Interviewer: The target is a GIY-YIG nuclease family protein from Rhodospirillales: MSIFSDLSYEELAAGPPQDADWVKSPSGGFYHLLNLDPEEAGLTGVSAVYIIWHAGMRPKWVYVGRAKDLAKALHDLAGNDEIMDREIHGGLFVTWSLVREEFQDGVVSYLIENLEILVDNPEARRNKDLPIPVVIPGN

The starting nanobody, numbered sequentially along its chain, is: QVQLVESGGGLVQPGGSLRLSCAASRSISDIPWVGWYRQAPGKERESVASHTKGGKAFYADSVKGRFTISRDNAKNTVYLQMNSLKPEDTAVYYCTTPDYDKMEFSWGQGTQVTVSS

The predicted pose of the binder on its target:
């Protein structure tokens, strides 16, 4: 299945939220960030939008970004204490969408504008691309 | 749906030790995250420690160096070893894991720890 089909950027930005096909494990749950081995999961060289949250008493969205190499991005995040210190709240979980590179900044803009994200991503914050609506992970 | 049951609480003198147990209704090797919380009288429930599958542990600042969380997969149990106990550690202690559909906790009855002379 092709994410976003043949719609143009302009059509996506003006349209209803699109299904982003947020990735789940074969067992049907979302991946736990610290237990995920990105190379074994086949994420080397994978271009994607990703989102991280923590479970717990009051689940919260933690971080949003895009990557040309998702495995590298996830390894770099493991060194980010502002994100990783939130594991204690109930575990950090991650998903991603294989949105084509030309639409990724629009999806990230939408997520940042429509969700309360606890940890700032300065690169994403500087992004001025018109938001592309997507269905949020977990419906 | 996993059920977790706490035990091992009791009365101990300051400076003493206790080991709390968190017994699971299914294999803990499949549980990504298990945490210990505590609630003292008149206070909100607070995080104490967590253990991530694969061995990584996280601790609240107030217990670092005194408490150790661990898993025993063969016994299907998570432990909280509490050393150098202080009166401020007096609380009901709970273990929990998120419901992985809603990503929220549910709570059992807990186990009482009382640190008093």
């Amino acid at each position: 299945m092709s994410i976003f089909s043949d719609l143009s950027y302009e059509e996506l930005a003006a349209g209803p939220p699109q299904d982003a096909d947020w990735v789940k494990s074969p067992s049907g749950g979302f991946y736990h960030l610290l237990n995920l081995d990105p190379e074994e999961a086949g994420l080397t060289g994978v271009s994607a939008v990703y989102i991280i949250w923590h479970a717990g008493m009051r689940p919260k969205w933690v971080y949003v970004g895009r990557a040309k190499d998702l495995a590298k991005a996830l390894h770099d995040l493991a060194g980010n204490d502002e994100i990783m210190d939130r594991e204690i709240h109930g575990g950090l979980f991650v998903t991603w969408s294989l949105v084509r590179e030309e639409f990724q900044d629009g999806v990230v803009s939408y997520l940042i504008e429509n969700l309360e994200i606890l940890v700032d991503n300065p690169e994403a914050r500087r992004n001025k691309d018109l938001p592309i609506p997507v269905v949020i992970p977990g419906n | 749906q996993v059920q977790l049951v706490e035990s091992g609480g009791g009365l101990v003198q300051p400076g003493g030790s206790l080991r709390l147990s968190c017994a699971a209704s299914r294999s803990i090797s499949d549980i990504p995250w298990v945490g210990w919380y505590r609630q003292a009288p008149g206070k909100e429930r607070e995080s104490v420690a967590s253990h991530t599958k694969g061995g990584k542990a996280f601790y609240a600042d107030s217990v670092k160096g005194r408490f150790t969380i661990s898993r025993d997969n063969a016994k299907n149990t998570v432990y909280l070893q509490m050393n150098s106990l202080k009166p401020e550690d007096t609380a009901v202690y709970y273990c929990t894991t998120p419901d992985y559909d809603k990503m929220e906790f549910s709570w059992g009855q807990g186990t009482q720890v009382t640190v008093s002379s």

Designer: Every structure here, and every gain, loss or tie, is a computational estimate rather than a measurement.

Interviewer: The first candidate carries K56Y in the binder's CDR2. Is the prediction a gain, a loss or no change?

Designer: A large predicted loss. The lysine has no steady contact with the target, yet with tyrosine there the binder no longer settles into a reliable pose. No direct contact explains this, though a bulky ring might disturb the loop. The starting design remains the parent.

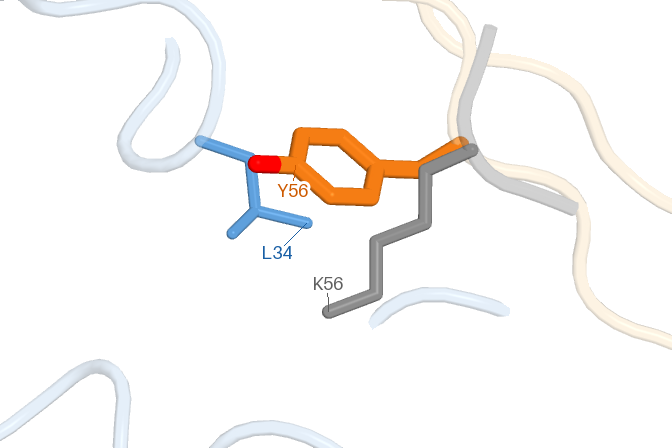
K56Y is shown near target L34, with the old side chain gray, the new one orange and the target's residues blue. In every panel, a dashed line is a polar contact in that particular model; the description keeps to bonds found in a majority of the models.

Interviewer: Evaluate the effect of T52Q, also in CDR2, on affinity.

Designer: Predicted affinity falls sharply. The threonine rests against target H32 and hydrogen-bonds to target E87, whereas the glutamine variant has no dependable pose. Glutamine can donate hydrogen bonds too, but its polar group sits farther from the backbone, probably too far out for this spot.

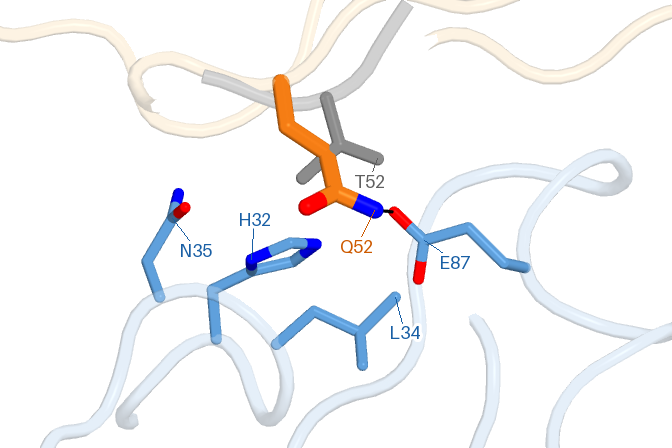
T52Q is shown with target H32, L34, N35 and E87.

Interviewer: Does the S50D variant outperform the parent?

Designer: No, it is predicted to bind far more weakly. This CDR2 serine lies against target I88, and with aspartate the binder's placement becomes uncertain. A negative charge is plausibly costly beside a hydrophobic isoleucine, especially with the target's acidic E87 next door.

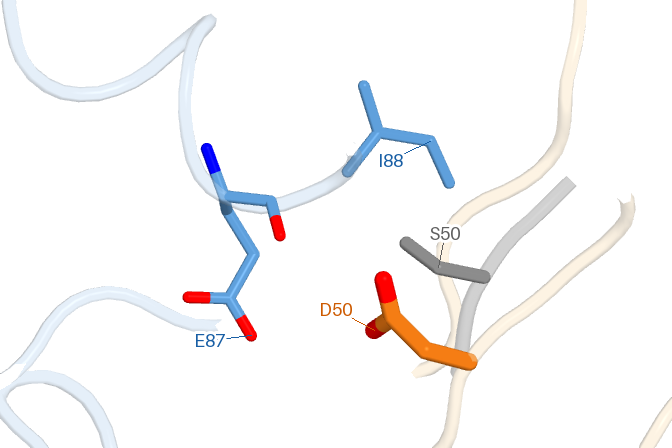
S50D is shown with target E87 and I88.

Interviewer: Gain, loss or no change from V34M in CDR1?

Designer: A predicted gain. Neither valine nor methionine steadily touches the target, so the effect appears indirect. In the binder's framework, E44 gains a salt bridge to target R58, and S47 a hydrogen bond to target H89. In CDR3, M103 and F105 lose their backbone hydrogen bonds to target G56, and E104 leaves target P59. The longer side chain may repack the nanobody and adjust how it sits. The V34M design becomes the parent.

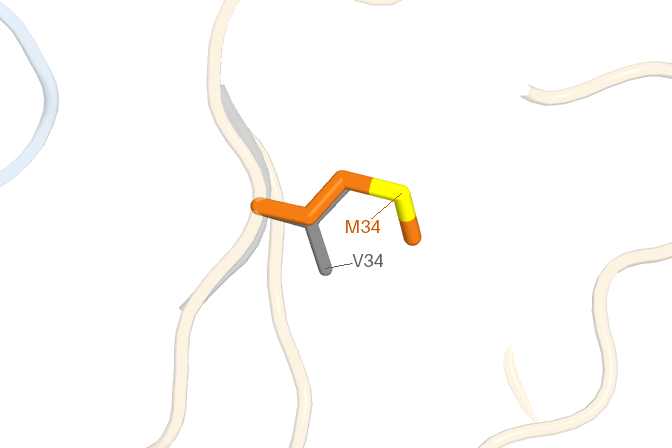
V34M is shown with no target residue close enough to be drawn.

Interviewer: How does S50Y affect affinity?

Designer: Affinity is expected to drop steeply. Serine's contact with target I88 gives way to a complex with no convincing arrangement. An aromatic ring can suit an isoleucine neighbour, so I suspect there is too little room for it here.

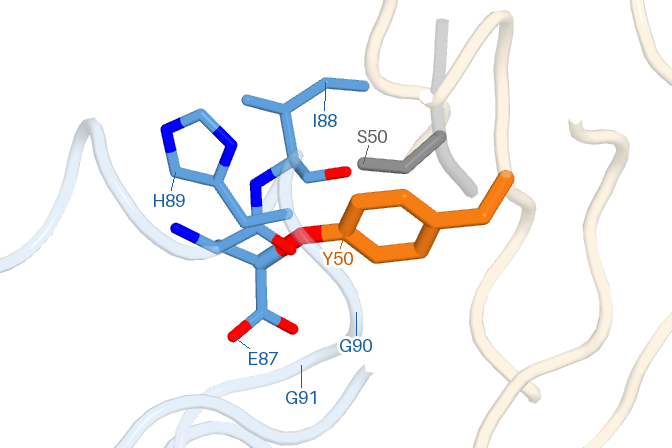
S50Y is shown with the target stretch from E87 to G91.

Interviewer: Does S50K bind better than the parent?

Designer: No, it does far worse in the prediction, with no trustworthy pose. Lysine might in principle pair with target E87, but the serine it replaces lies against target I88. With both charges faring badly, this looks like a confined site that accepts neither.

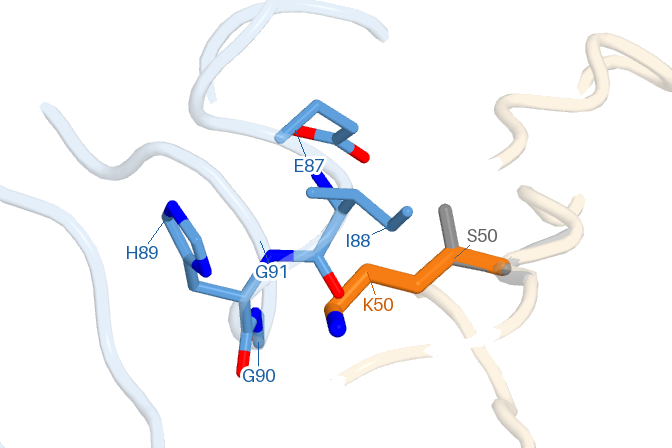
S50K, laid onto the parent's pose, is shown with the target stretch from E87 to G91.

Interviewer: Is S50P a gain, a loss or no change?

Designer: A large computed loss. Proline still meets target I88, and binder S47 gains a hydrogen bond to that residue's backbone. But binder W33 loses its contact with I88, S47 its bond to target H89, and T52 its bond to target E87. Proline lacks both a hydroxyl and a backbone NH, and its rigid ring may unsettle the surrounding residues.

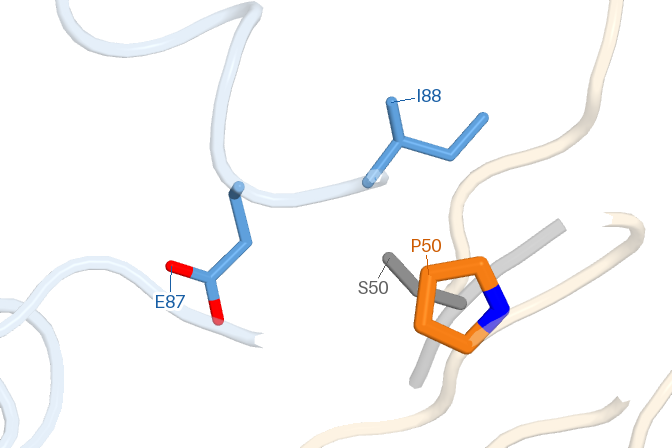
S50P is shown with target E87 and I88.

Interviewer: Evaluate Y59D, farther along CDR2.

Designer: There is no discernible effect on predicted affinity. Tyrosine and aspartate alike only graze target I88. Binder M103 recovers its backbone hydrogen bond to target G56, while binder S47 loses its bond to target H89. Position 59 seems peripheral enough to tolerate a charge. The parent keeps its tyrosine.

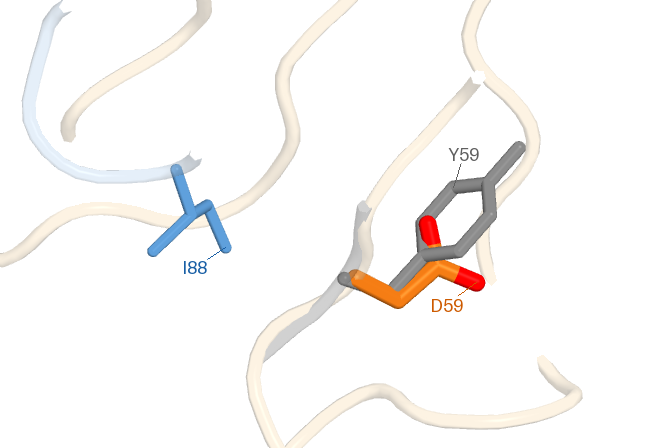
Y59D is shown with target I88.

Interviewer: Does P32Y, in CDR1, outperform the parent?

Designer: Yes, it is predicted to bind better. Proline touches only the target's H32. Tyrosine keeps that contact, reaches target N35 and hydrogen-bonds to target E87, a good use of a broad ring tipped with a hydroxyl. Binder Y100 also gains contacts with target H32 and A55 and a hydrogen bond to the backbone of target G90. These gains apparently outweigh binder K53 leaving target N35 and binder M103 leaving target F93. The parent is now P32Y/V34M.

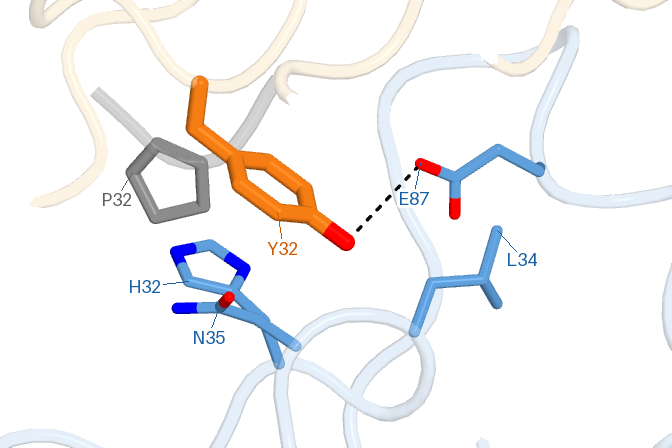
P32Y is shown with target H32, L34, N35 and E87.

Interviewer: Gain, loss or no change from T52S?

Designer: No predicted change. Serine preserves the hydrogen bond to target E87, and binder Y32 adds a close contact with that glutamate. Taken with the glutamine result, this suggests that a hydroxyl near the backbone matters, while threonine's methyl is dispensable. The parent keeps T52.

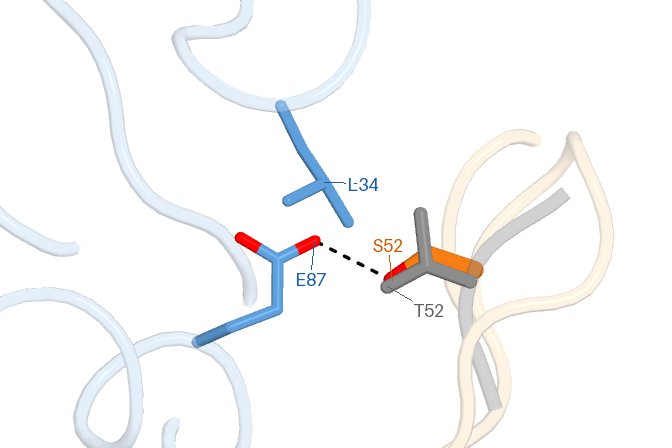
T52S is shown with target L34 and E87.

Interviewer: What does F58I, in CDR2, do to affinity?

Designer: Modelled affinity decreases greatly. The phenylalanine spreads across target L34, D85, E87 and I88, and with isoleucine no reliable binding pose emerges. Isoleucine is also hydrophobic, so the likely difference is shape: a short, branched side chain cannot cover what a flat ring does.

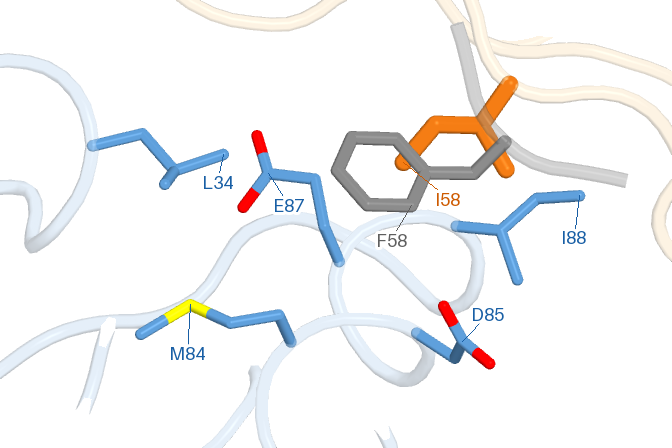
F58I is shown with target L34, M84, D85, E87 and I88.

Interviewer: Is S50V a better binder than the parent?

Designer: No, it is predicted to be far worse. Valine touches target E87 as well as I88, and binder Y32 and T52 also come to rest against E87. However, T52 loses its hydrogen bond to that glutamate, and binder W33 loses contact with target H89. Every replacement tried is larger than serine, so I infer that even modest extra bulk upsets this site, although serine's hydroxyl may matter too.

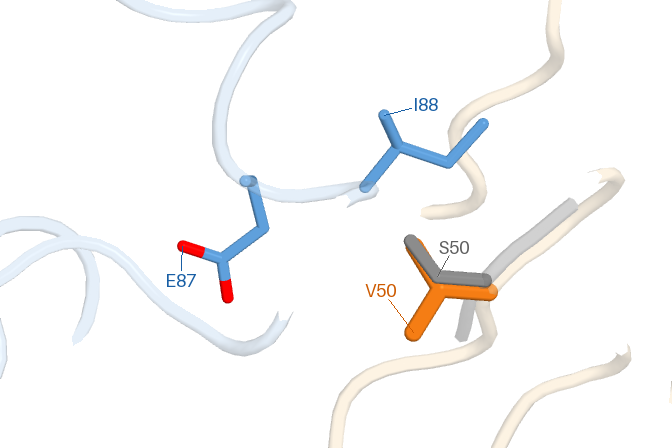
S50V is shown with target E87 and I88.

Interviewer: Does Y32E bring a gain, a loss or no change?

Designer: A predicted loss. Glutamate still touches target H32 and hydrogen-bonds to target N35 through side chain and backbone, but the tyrosine's bond to target E87 is gone. Binder T52 loses its bond to E87 too, S47 its bond to target H89, and F58 its contact with target D85. Renewed CDR3 contacts with target A55, G56 and F93 don't compensate. Replacing a donor with an acid near E87 probably introduces repulsion, and the parent keeps Y32.

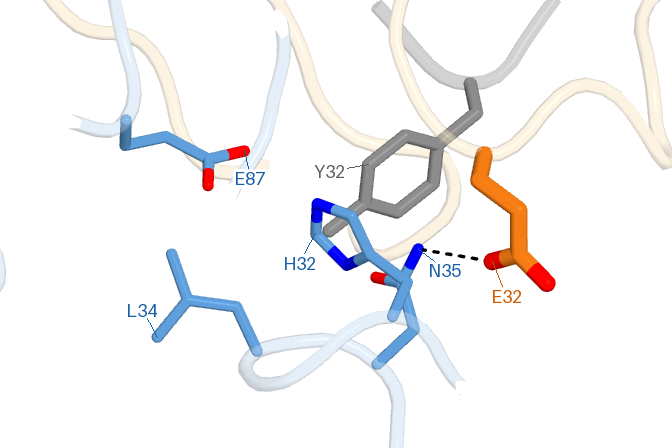
Y32E is shown with target H32, L34, N35 and E87.

Interviewer: Evaluate the effect of Y59L on affinity.

Designer: Computed affinity stays about the same. Leucine only brushes target I88, as tyrosine does, and the other contacts hold. With aromatic, acidic and aliphatic side chains performing alike, this position seems to contribute little. The parent is unchanged.

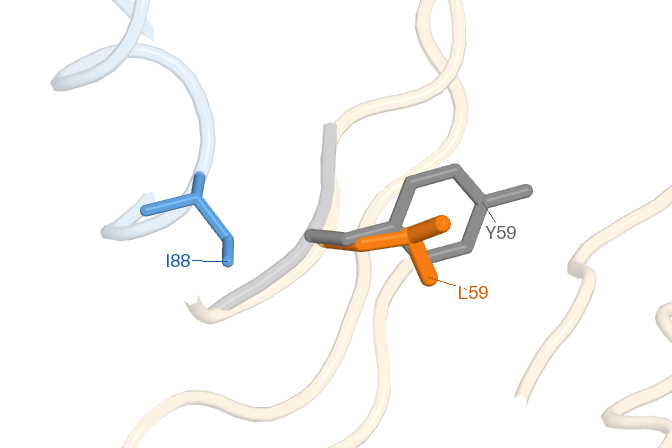
Y59L is shown with target I88.

Interviewer: Does F105L, in CDR3, outperform the parent?

Designer: No, it underperforms by a wide margin in the prediction. Phenylalanine lies against target G56 and M57, while leucine meets A55 and G56 and lets go of M57. Binder Y32 and T52 lose their hydrogen bonds to target E87, and binder F58 leaves target L34. New contacts, from binder Y32 to target L34, P98 to target F93 and Y100 to target H32, don't make up for that. The ring against methionine may help position the whole binder.

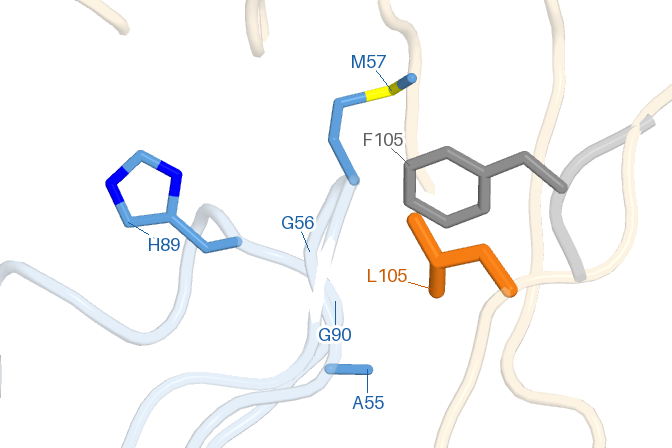
F105L is shown with target A55, G56, M57, H89 and G90.

Interviewer: Gain, loss or no change from Y100L, also in CDR3?

Designer: A predicted loss. The tyrosine nestles against target H32, A55 and F93 and hydrogen-bonds to the backbone of target G90, whereas leucine makes no lasting contact. Binder S47 also loses its bond to target H89. Binder Y32, P98 and M103 pick up contacts, apparently too little to replace the ring and its hydroxyl.

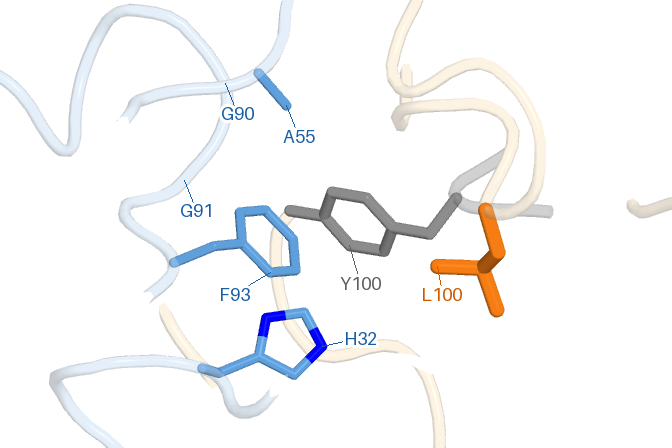
Y100L is shown with target H32, A55, G90, G91 and F93.

Interviewer: What is the effect of Y100H on affinity?

Designer: Affinity is expected to decrease. Histidine is aromatic and can donate a hydrogen bond, yet it keeps no steady hold on the target. It may be too short to reach the backbone of target G90. Binder M103 regains target F93 and binder Y32 settles against target E87, without closing the gap.

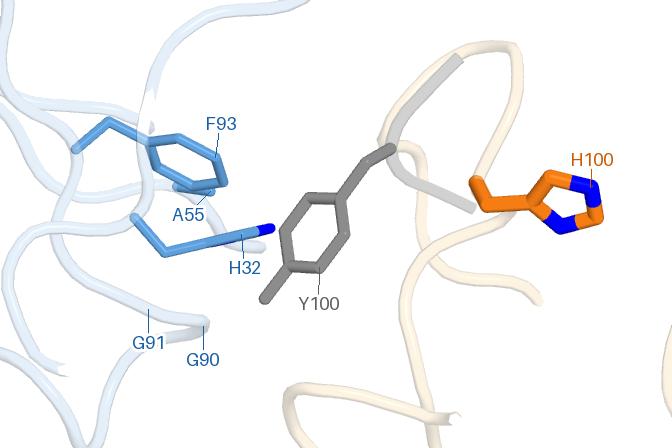
Y100H is shown with target H32, A55, G90, G91 and F93.

Interviewer: Does Y100F bind better than the parent?

Designer: No, its predicted binding is weaker. Phenylalanine lacks only the hydroxyl, yet the ring's steady contacts vanish along with the bond to target G90. The only addition is binder Y32 against target E87. I infer that the hydroxyl anchors the ring, which fits the leucine and histidine results too. The parent keeps Y100.

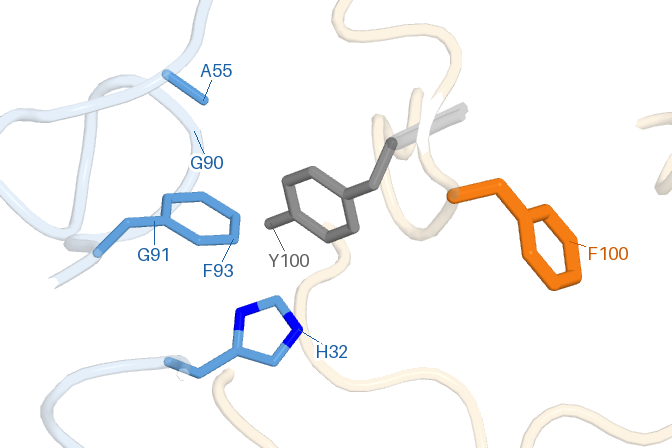
Y100F is shown with target H32, A55, G90, G91 and F93.

Interviewer: Which design comes out best overall?

Designer: P32Y/V34M, which has a confidently modelled interface and is predicted to bind far better than the start: QVQLVESGGGLVQPGGSLRLSCAASRSISDIYWMGWYRQAPGKERESVASHTKGGKAFYADSVKGRFTISRDNAKNTVYLQMNSLKPEDTAVYYCTTPDYDKMEFSWGQGTQVTVSS

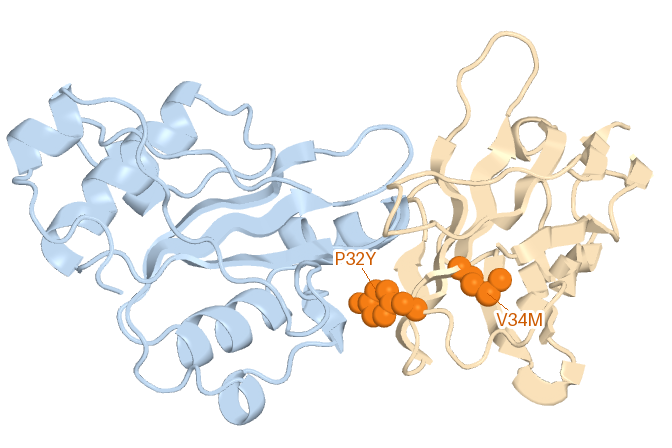
The whole final complex shows the target in pale blue and the binder in pale orange, with the side chains changed by P32Y/V34M as orange spheres.

Interviewer: What does this target want from a binder?

Designer: The predictions favor a close fit around the target's helical E87, I88 and H89. Its E87 takes hydrogen bonds from the binder's Y32 and from a short hydroxyl side chain at 52, either threonine or serine. Its I88 is best met by a small serine at 50, with phenylalanine at 58 covering the adjoining surface. Binder W33, Y37 and S47 also engage this stretch, though they are untested by edits.

In CDR3, the predictions favor tyrosine at 100, to reach the backbone of target G90, and phenylalanine at 105 against target M57, which binder Y37, R45 and W107 also touch. Methionine at binder position 34 helps, apparently indirectly, and position 59 tolerates quite different side chains.

They disfavor extra bulk or charge at 50, glutamine at 52, an acid at 32, aliphatic replacements for the rings at 58, 100 and 105, and a ring without the hydroxyl at 100. Tyrosine at 56 is also best avoided, a reminder that a residue can matter without steadily touching the target.